Mutating a nanobody against a tail fibers protein

Target, tail fibers protein: MQHEIKTEIDKRTFLEKNKTVTLMHYSTKNGSSEFWRVNIDSKDQGTSIPFDSENLARAVFQSHVKF

Starting nanobody: QVQLVETGGGLVQPGGSLRLSCTASGFTFSKYFMNWVRQAPGKGLEWLSGINGIGGTTYYADSVKGRFTISRDNAKNTLYLQMNSLQPDDTAVYFCAKSPPADGPYDSPEFKTIWGQGTQVTVSS

Folding the sequences together gives this model.
């Protein structure tokens, strides 16, 4: 059983597309490991994509919030 | 034992198309979210597209939406990227990547992204 401390790093909401993208950071309570998720939520669907790399998670987040 | 091998890269003229393949082995392919990521010379990683394990839901970076199509064939353990309307700015090494397990365990050494070796795509006249 795992216990995680989670932190919202960044969030961007696109009302005209009914879409929200959130970059999350997670660590175990003892700090021994960490991971990230990019949550992509729209009106009728959502997904949470895990990453073990901050750089990749940020790249995914940016690809969804930048033109 | 876990392995991803990209093929299908090459030289193509602007406006052209390529289809990349990524063959997976050593894990239950259908359980994992899969990604395409590229890296242009001297640049950072750019995530392009992802697809859930059963293939029902796909995701695209805005820069490639409408031009690139991700798909998978779970019977063949293969991930695909169809790339249309290619431009010189699409020149990069293209990697497929297996996301870590969605529900952990998160403190396991197996909780990591697995990368292929990449395949070069060059768009030039």
């Amino acid at each position: 059983m795992q216990h995680e401390i989670k932190t919202e790093i960044d969030k961007r909401t696109f009302l005209e597309k009914n879409k929200t993208v959130t970059l999350m950071h997670y660590s175990t309570k003892n700090g021994s490991s960490e991971f990230w998720r990019v949550n992509i939520d729209s009106k009728d669907q959502g997904t949470s994509i895990p990453f073990d790399s901050e750089n990749l998670a940020r790249a995914v987040f940016q690809s969804h919030v930048k033109f | 034992q876990v392995q991803l091998v990209e093929t299908g890269g090459g030289l193509v003229q602007p406006g052209g198309s390529l289809r990349l393949s990524c063959t997976a082995s050593g894990f239950t392919f259908s359980k994992y979210f899969m990604n395409w990521v590229r890296q242009a010379p001297g640049k950072g990683l750019e995530w392009l597209s992802g697809i859930n394990g059963i293939g029902g839901t796909t995701y695209y970076a805005d820069s490639v939406k409408g031009r690139f199509t991700i798909s998978r064939d779970n019977a063949k353990n293969t991930l695909y990227l169809q790339m249309n309307s290619l431009q010189p700015d699409d020149t990069a090494v293209y990697f497929c990547a297996k996301s870590p397990p969605a529900d952990g365990p998160y403190d396991s050494p197996e909780f990591k992204t697995i990368w292929g070796q990449g395949t070069q795509v060059t768009v030039s006249s």

All structures and binding effects described here are predicted by computer, not measured in a laboratory.

1. How does predicted binding shift, if at all, with K112R in the binder's CDR3 loop (numbering each chain sequentially)? Lys112 has no assignable contacts, since the starting nanobody cannot be placed reliably on the target. Prediction: It hardly shifts. Placement remains uncertain after this swap of positive side chains. The starting sequence stays as the template, the best design so far, on which the next is built.

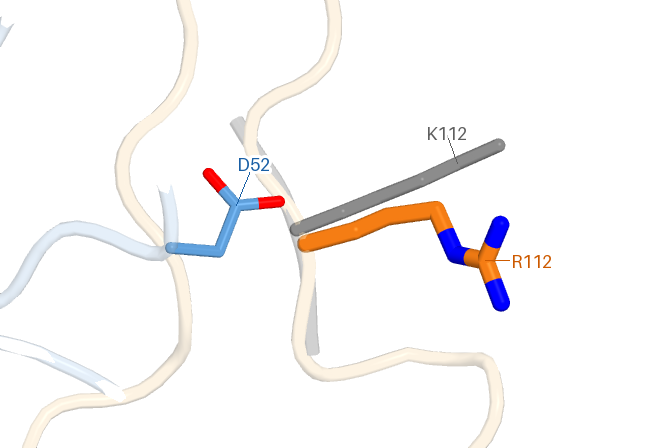
K112R near target Asp52, with the old side chain gray, the new one orange and the target blue. Each close-up shows one of several predicted models, with close polar atoms joined by dashes; the text follows the consensus of the predictions, so the two can differ.

2. After F29V in CDR1, where Phe29 likewise has no assignable contacts, is the binder expected to bind more or less avidly? Prediction: More avidly, it seems, and this becomes the template. A binding position emerges, yet Val29 makes no lasting target contact. The smaller side chain may act indirectly, through loop shape.

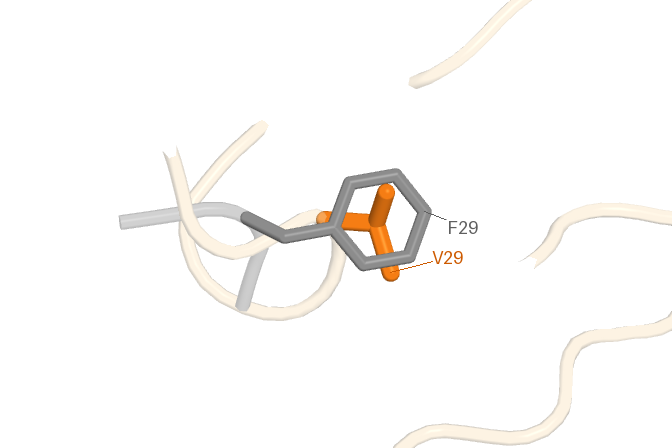
F29V, with no target residue close enough to draw.

3. Would P100E, Y106N, D107R and F111M, all in CDR3, be worth keeping? Pro100 rests on target Pro50, Phe51 and Asp52; Tyr106 lies against target Phe35 and hydrogen-bonds to Arg37; Asp107 grazes target Ser33; Phe111 covers target Phe35, Pro50 and Asp52. Prediction: No, modelled binding declines sharply. No reliable complex remains, perhaps because three packing rings disappear together.

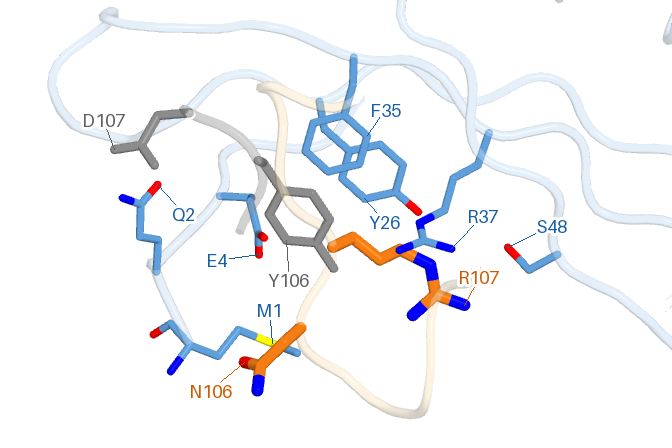
D107R and Y106N overlaid on the template's pose, near target Met1, Phe35 and Arg37.

4. What are P100V, A102E, Y106M and T113N likely to do? Besides Pro100 and Tyr106, they replace two other CDR3 residues: Ala102, whose backbone hydrogen-bonds to target Arg37, and Thr113, which bonds to target Asp52 through both backbone and side chain. Prediction: Likely diminish binding greatly. The binder's position becomes uncertain, and lost packing or lost hydrogen bonds could be responsible.

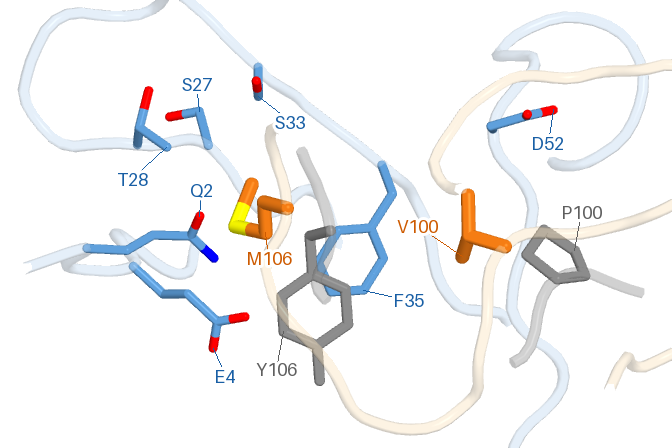
Y106M and P100V, with target Ser33, Phe35 and Asp52.

5. How does binding shift with F111M alone, replacing the ring that meets target Phe35, Pro50 and Asp52? Prediction: It shifts far downward in the model, leaving no dependable arrangement. Methionine is also hydrophobic, so this patch probably favors the flat, rigid shape of phenylalanine.

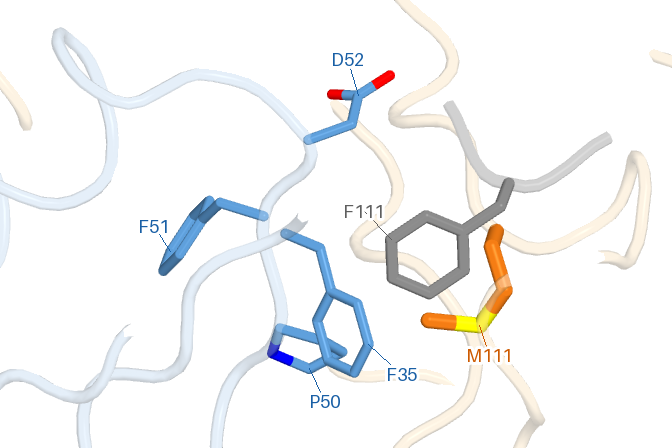
F111M, with target Phe35, Pro50, Phe51 and Asp52.

6. After T57L, Y59S, Y106W and F111N, is binding more or less avid? In CDR2, Thr57 brushes target Gln45 and Tyr59 leans on target Ile40 and Thr47; Tyr106 and Phe111 share target Phe35. Prediction: Much less avid, as computed. New contacts cannot be assigned. Losing Phe111 might suffice, so the other mutations cannot be judged separately.

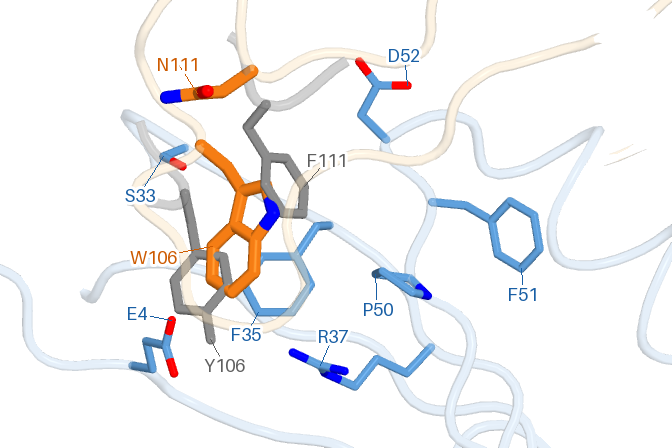
Y106W and F111N, with target Phe35, Arg37 and Pro50.

7. If P100N, F111W, K112R and T113R were adopted, would they be worth keeping? All four original residues touch target Asp52, Lys112 only faintly. Prediction: No, expected binding falls steeply and the complex is poorly defined. Extra positive charge near this aspartate apparently cannot offset the disturbed packing and hydrogen bonds.

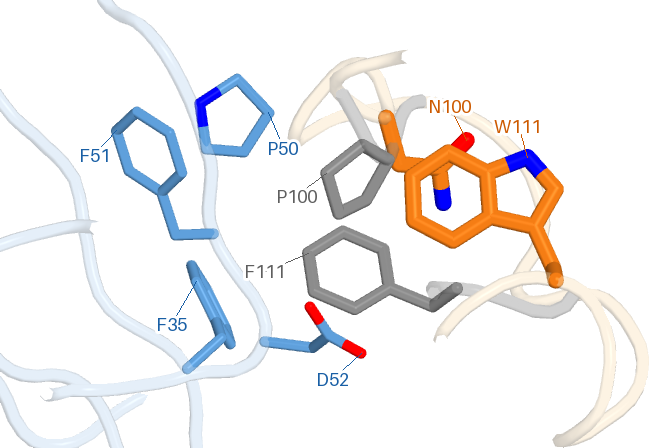
F111W and P100N overlaid on the template's pose, near target Phe35, Pro50, Phe51 and Asp52.

8. What are N52I, P100I, A102D and T113I likely to do? Binder Asn52, in CDR2, hydrogen-bonds to target Thr47, Ala102 bonds to target Arg37, and Pro100 and Thr113 meet target Asp52. Prediction: Likely weaken binding severely. The binder has no clear placement, possibly in part because isoleucine cannot supply the side-chain hydrogen bonds of asparagine or threonine.

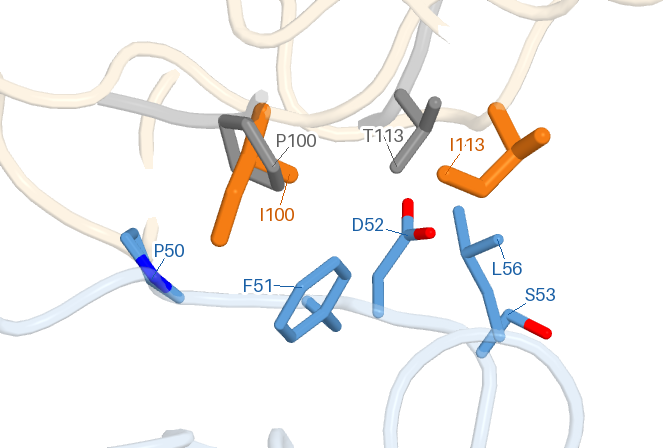
P100I and T113I, with target Pro50, Phe51, Asp52 and Leu56.

9. How does binding shift with P100I, A102P, D107T and T113L? The original residues contact target Pro50 through Asp52, Arg37, Ser33 (lightly) and Asp52, respectively. Prediction: Computed binding shifts far downward, with no trustworthy geometry. Removing one proline and adding another may reshape CDR3, though no mutation is isolated here.

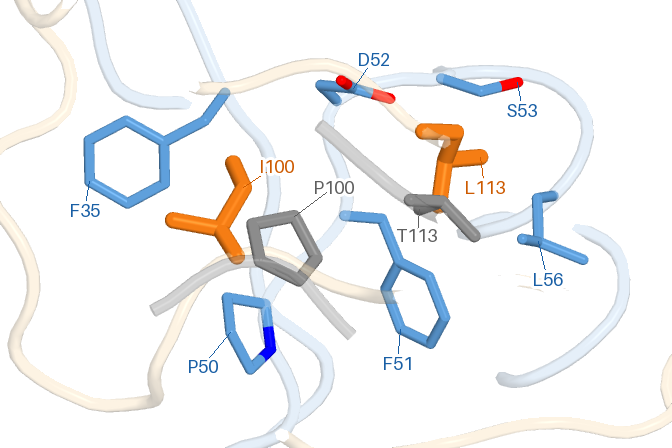
P100I and T113L, with target Phe35, Pro50 and Asp52.

10. After Y59T, A102R, D107Q and F111R, does the binder hold more or less avidly? Tyr59 meets target Ile40 and Thr47, while the CDR3 residues reach target Arg37, Ser33 and the Phe35 patch. Prediction: Far less avidly, it seems. The model offers no reliable contacts; trading two packing aromatics for polar or charged residues is a plausible cause.

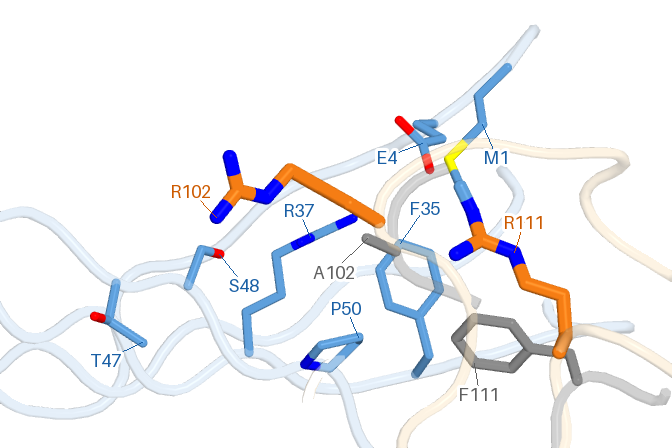
F111R and A102R, with target Phe35, Arg37 and Pro50.

11. Would N52R be worth adding to the template, which still carries only F29V? It replaces the CDR2 asparagine that hydrogen-bonds to target Thr47. Prediction: Yes, modelled binding improves, and N52R joins the template. Arg52 lies against target Thr47, which also gains packing from binder Phe33 and a hydrogen bond from binder Tyr59. Framework Trp47 loses contact with target His64, but the closer fit around Thr47 seems to outweigh that.

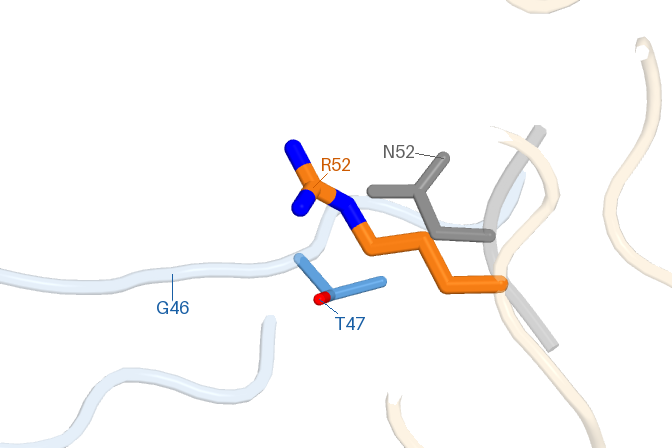
N52R, with target Gly46 and Thr47.

12. What is Y106L likely to do? In this template, Tyr106 touches target Glu4 and Phe35 and hydrogen-bonds to Arg37. Prediction: Likely diminish binding, so the template stands. Leu106 sits against target Thr28, Ser33 and Phe35, but cannot make the side-chain bond to Arg37, and binder Phe111 loses its contact with target Asp52. Hydrophobic packing appears to replace only part of tyrosine's role.

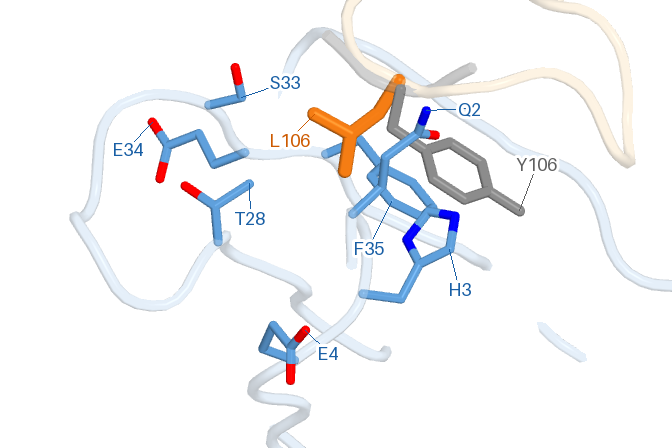
Y106L, with target Glu4, Thr28, Ser33 and Phe35.

13. How does binding shift with Y59N, A102L, D107H and F111W? Tyr59 engages target Ile40 and Thr47, Ala102 meets target Arg37 and Pro50, Asp107 skims target Gln2 and Ser33, and Phe111 covers target Phe35, Pro50 and Asp52. Prediction: It is expected to drop steeply. With no settled complex, the contacts cannot show which mutation matters most.

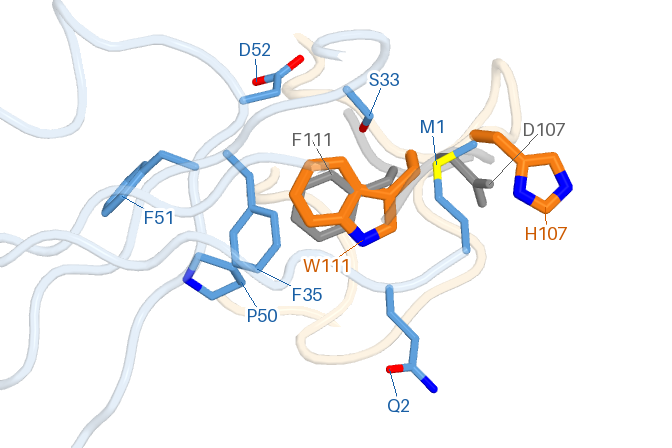
F111W and D107H, with target Gln2, Ser33, Phe35 and Pro50.

14. After Y59N alone, is binding more or less avid? Tyr59 rests on target Ile40 and Thr47 and hydrogen-bonds to the latter. Prediction: Much less avid in the model. Asn59 merely grazes target His64. Binder Trp47 regains that histidine but loses target Ala59, while binder Arg52 and Asp62 stop packing against target Thr47 and Lys66, respectively. The tyrosine ring probably helps seat this whole side of the interface.

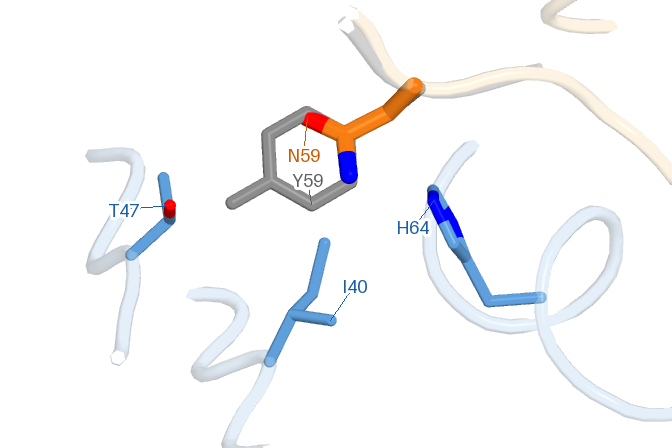
Y59N, with target Ile40, Thr47 and His64.

15. Would F33Y be worth keeping? Phe33, in CDR1, nestles against target Thr47 and Ile49. Prediction: No, computed binding declines greatly, and the binder loses its defined position. Only a hydroxyl is added, suggesting that this spot lacks room or a partner for a polar group.

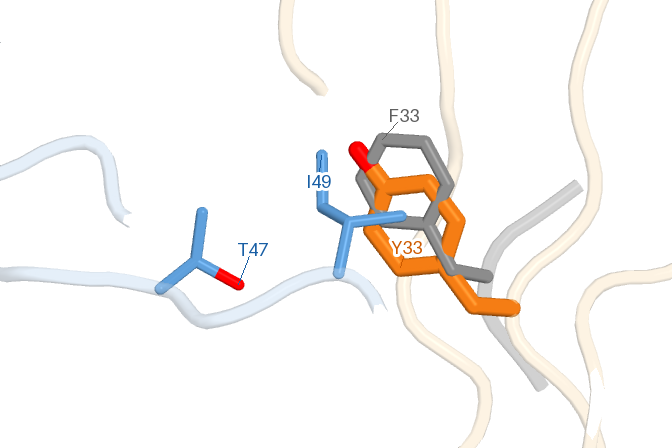
F33Y, with target Thr47 and Ile49.

16. What is T113H likely to do, given that Thr113 hydrogen-bonds to target Asp52 through backbone and side chain? Prediction: Likely reduce binding drastically. No convincing complex forms. The bulkier histidine probably cannot reproduce the close pairing that threonine's hydroxyl allows.

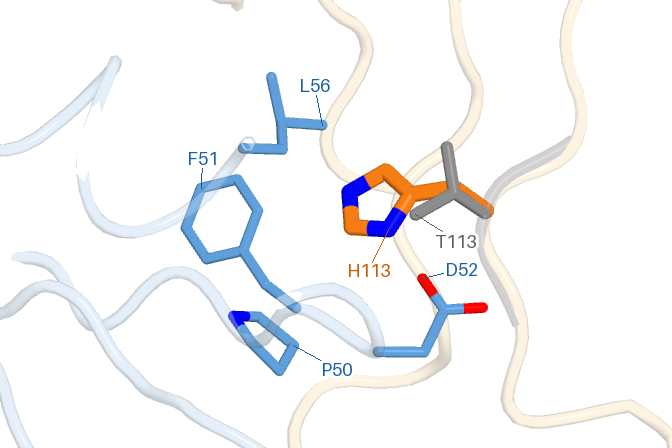
T113H, with target Pro50, Phe51, Asp52 and Leu56.

17. How does binding shift with F33I, replacing the ring beside target Thr47 and Ile49 with a branched side chain? Prediction: Modelled binding shifts far downward, and placement becomes unreliable. Together with F33Y, this suggests a preference for a side chain that is both flat and nonpolar.

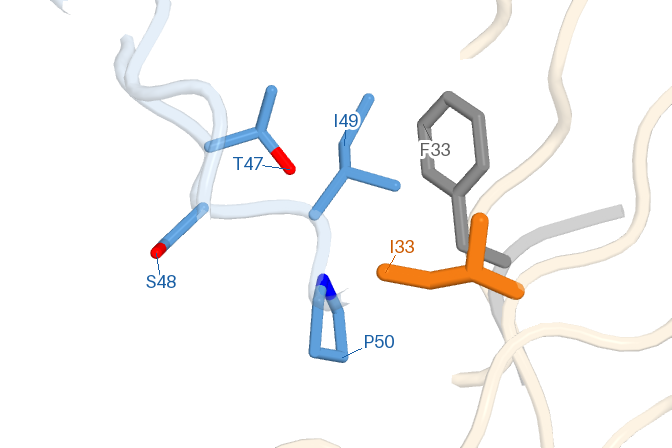
F33I, with target Thr47, Ser48, Ile49 and Pro50.

18. After I54E, A102F, P109E and K112R, is binding more or less avid? Ile54 in CDR2 and Pro109 in CDR3 have no persistent target contact, Ala102 meets target Arg37 and Pro50, and Lys112 brushes target Asp52. Prediction: More avid, as modelled, and all four enter the template. Phe102 keeps the backbone bond to target Arg37 and rests on Ser48 instead of Pro50. Neither glutamate makes a lasting contact, and Arg112 still only brushes target Asp52. The new ring may help, but the gain belongs to the set.

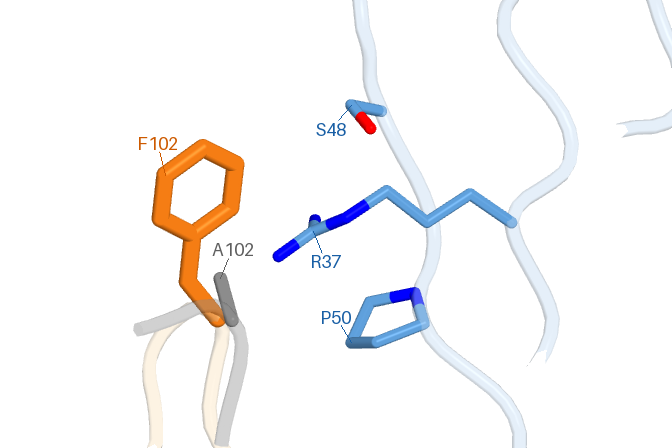
A102F, with target Arg37, Ser48 and Pro50.

19. Would D107T be worth keeping, now that Asp107 lies against target Met1? Prediction: No, expected binding falls sharply, leaving no dependable placement. Aspartate's charge may suit the target's amino terminus or support the loop, but the packing contact alone does not explain so large a loss.

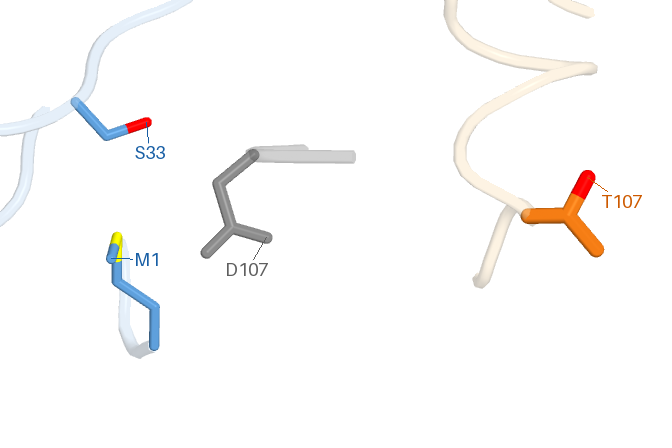
D107T overlaid on the template's pose, near target Met1 and Ser33.

The best overall is design 18, carrying F29V, N52R, I54E, A102F, P109E and K112R. It is predicted to bind far better than the starting nanobody, with a confidently modelled interface.

Final sequence: QVQLVETGGGLVQPGGSLRLSCTASGFTVSKYFMNWVRQAPGKGLEWLSGIRGEGGTTYYADSVKGRFTISRDNAKNTLYLQMNSLQPDDTAVYFCAKSPPFDGPYDSEEFRTIWGQGTQVTVSS

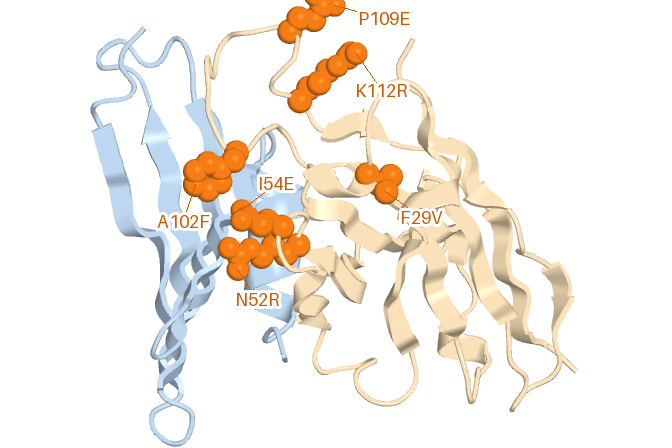
The final complex, with the target pale blue, the binder pale orange and side chains that differ from the start as orange spheres.

The predictions favor a binder that lays rings against the target's strands. Single mutations support phenylalanine at binder position 33, against target Thr47 and Ile49, and at 111, against target Phe35 and Pro50. They support tyrosine where packing and hydrogen bonding combine: at 59, on target Ile40 and Thr47, and at 106, on target Phe35 and Arg37. They also favor Arg52 beside target Thr47, the small hydroxyl-bearing Thr113 at target Asp52, Asp107 by target Met1, and Val29 outside the interface.

Binder Pro100 and Phe102 add packing, though neither is tested alone. The framework also takes part in the model: Trp47 and Trp115 lie against the target's helical residues, while Tyr60, Asp62 and Lys65 engage target Lys66, Asp62 through a salt bridge.

The predictions argue against replacing the rings at binder positions 33, 59, 106 and 111 with nonaromatic side chains, adding a hydroxyl at 33, or placing histidine at 113 or threonine at 107. Every design that combines mutations and removes a contacting ring is also predicted to bind far worse.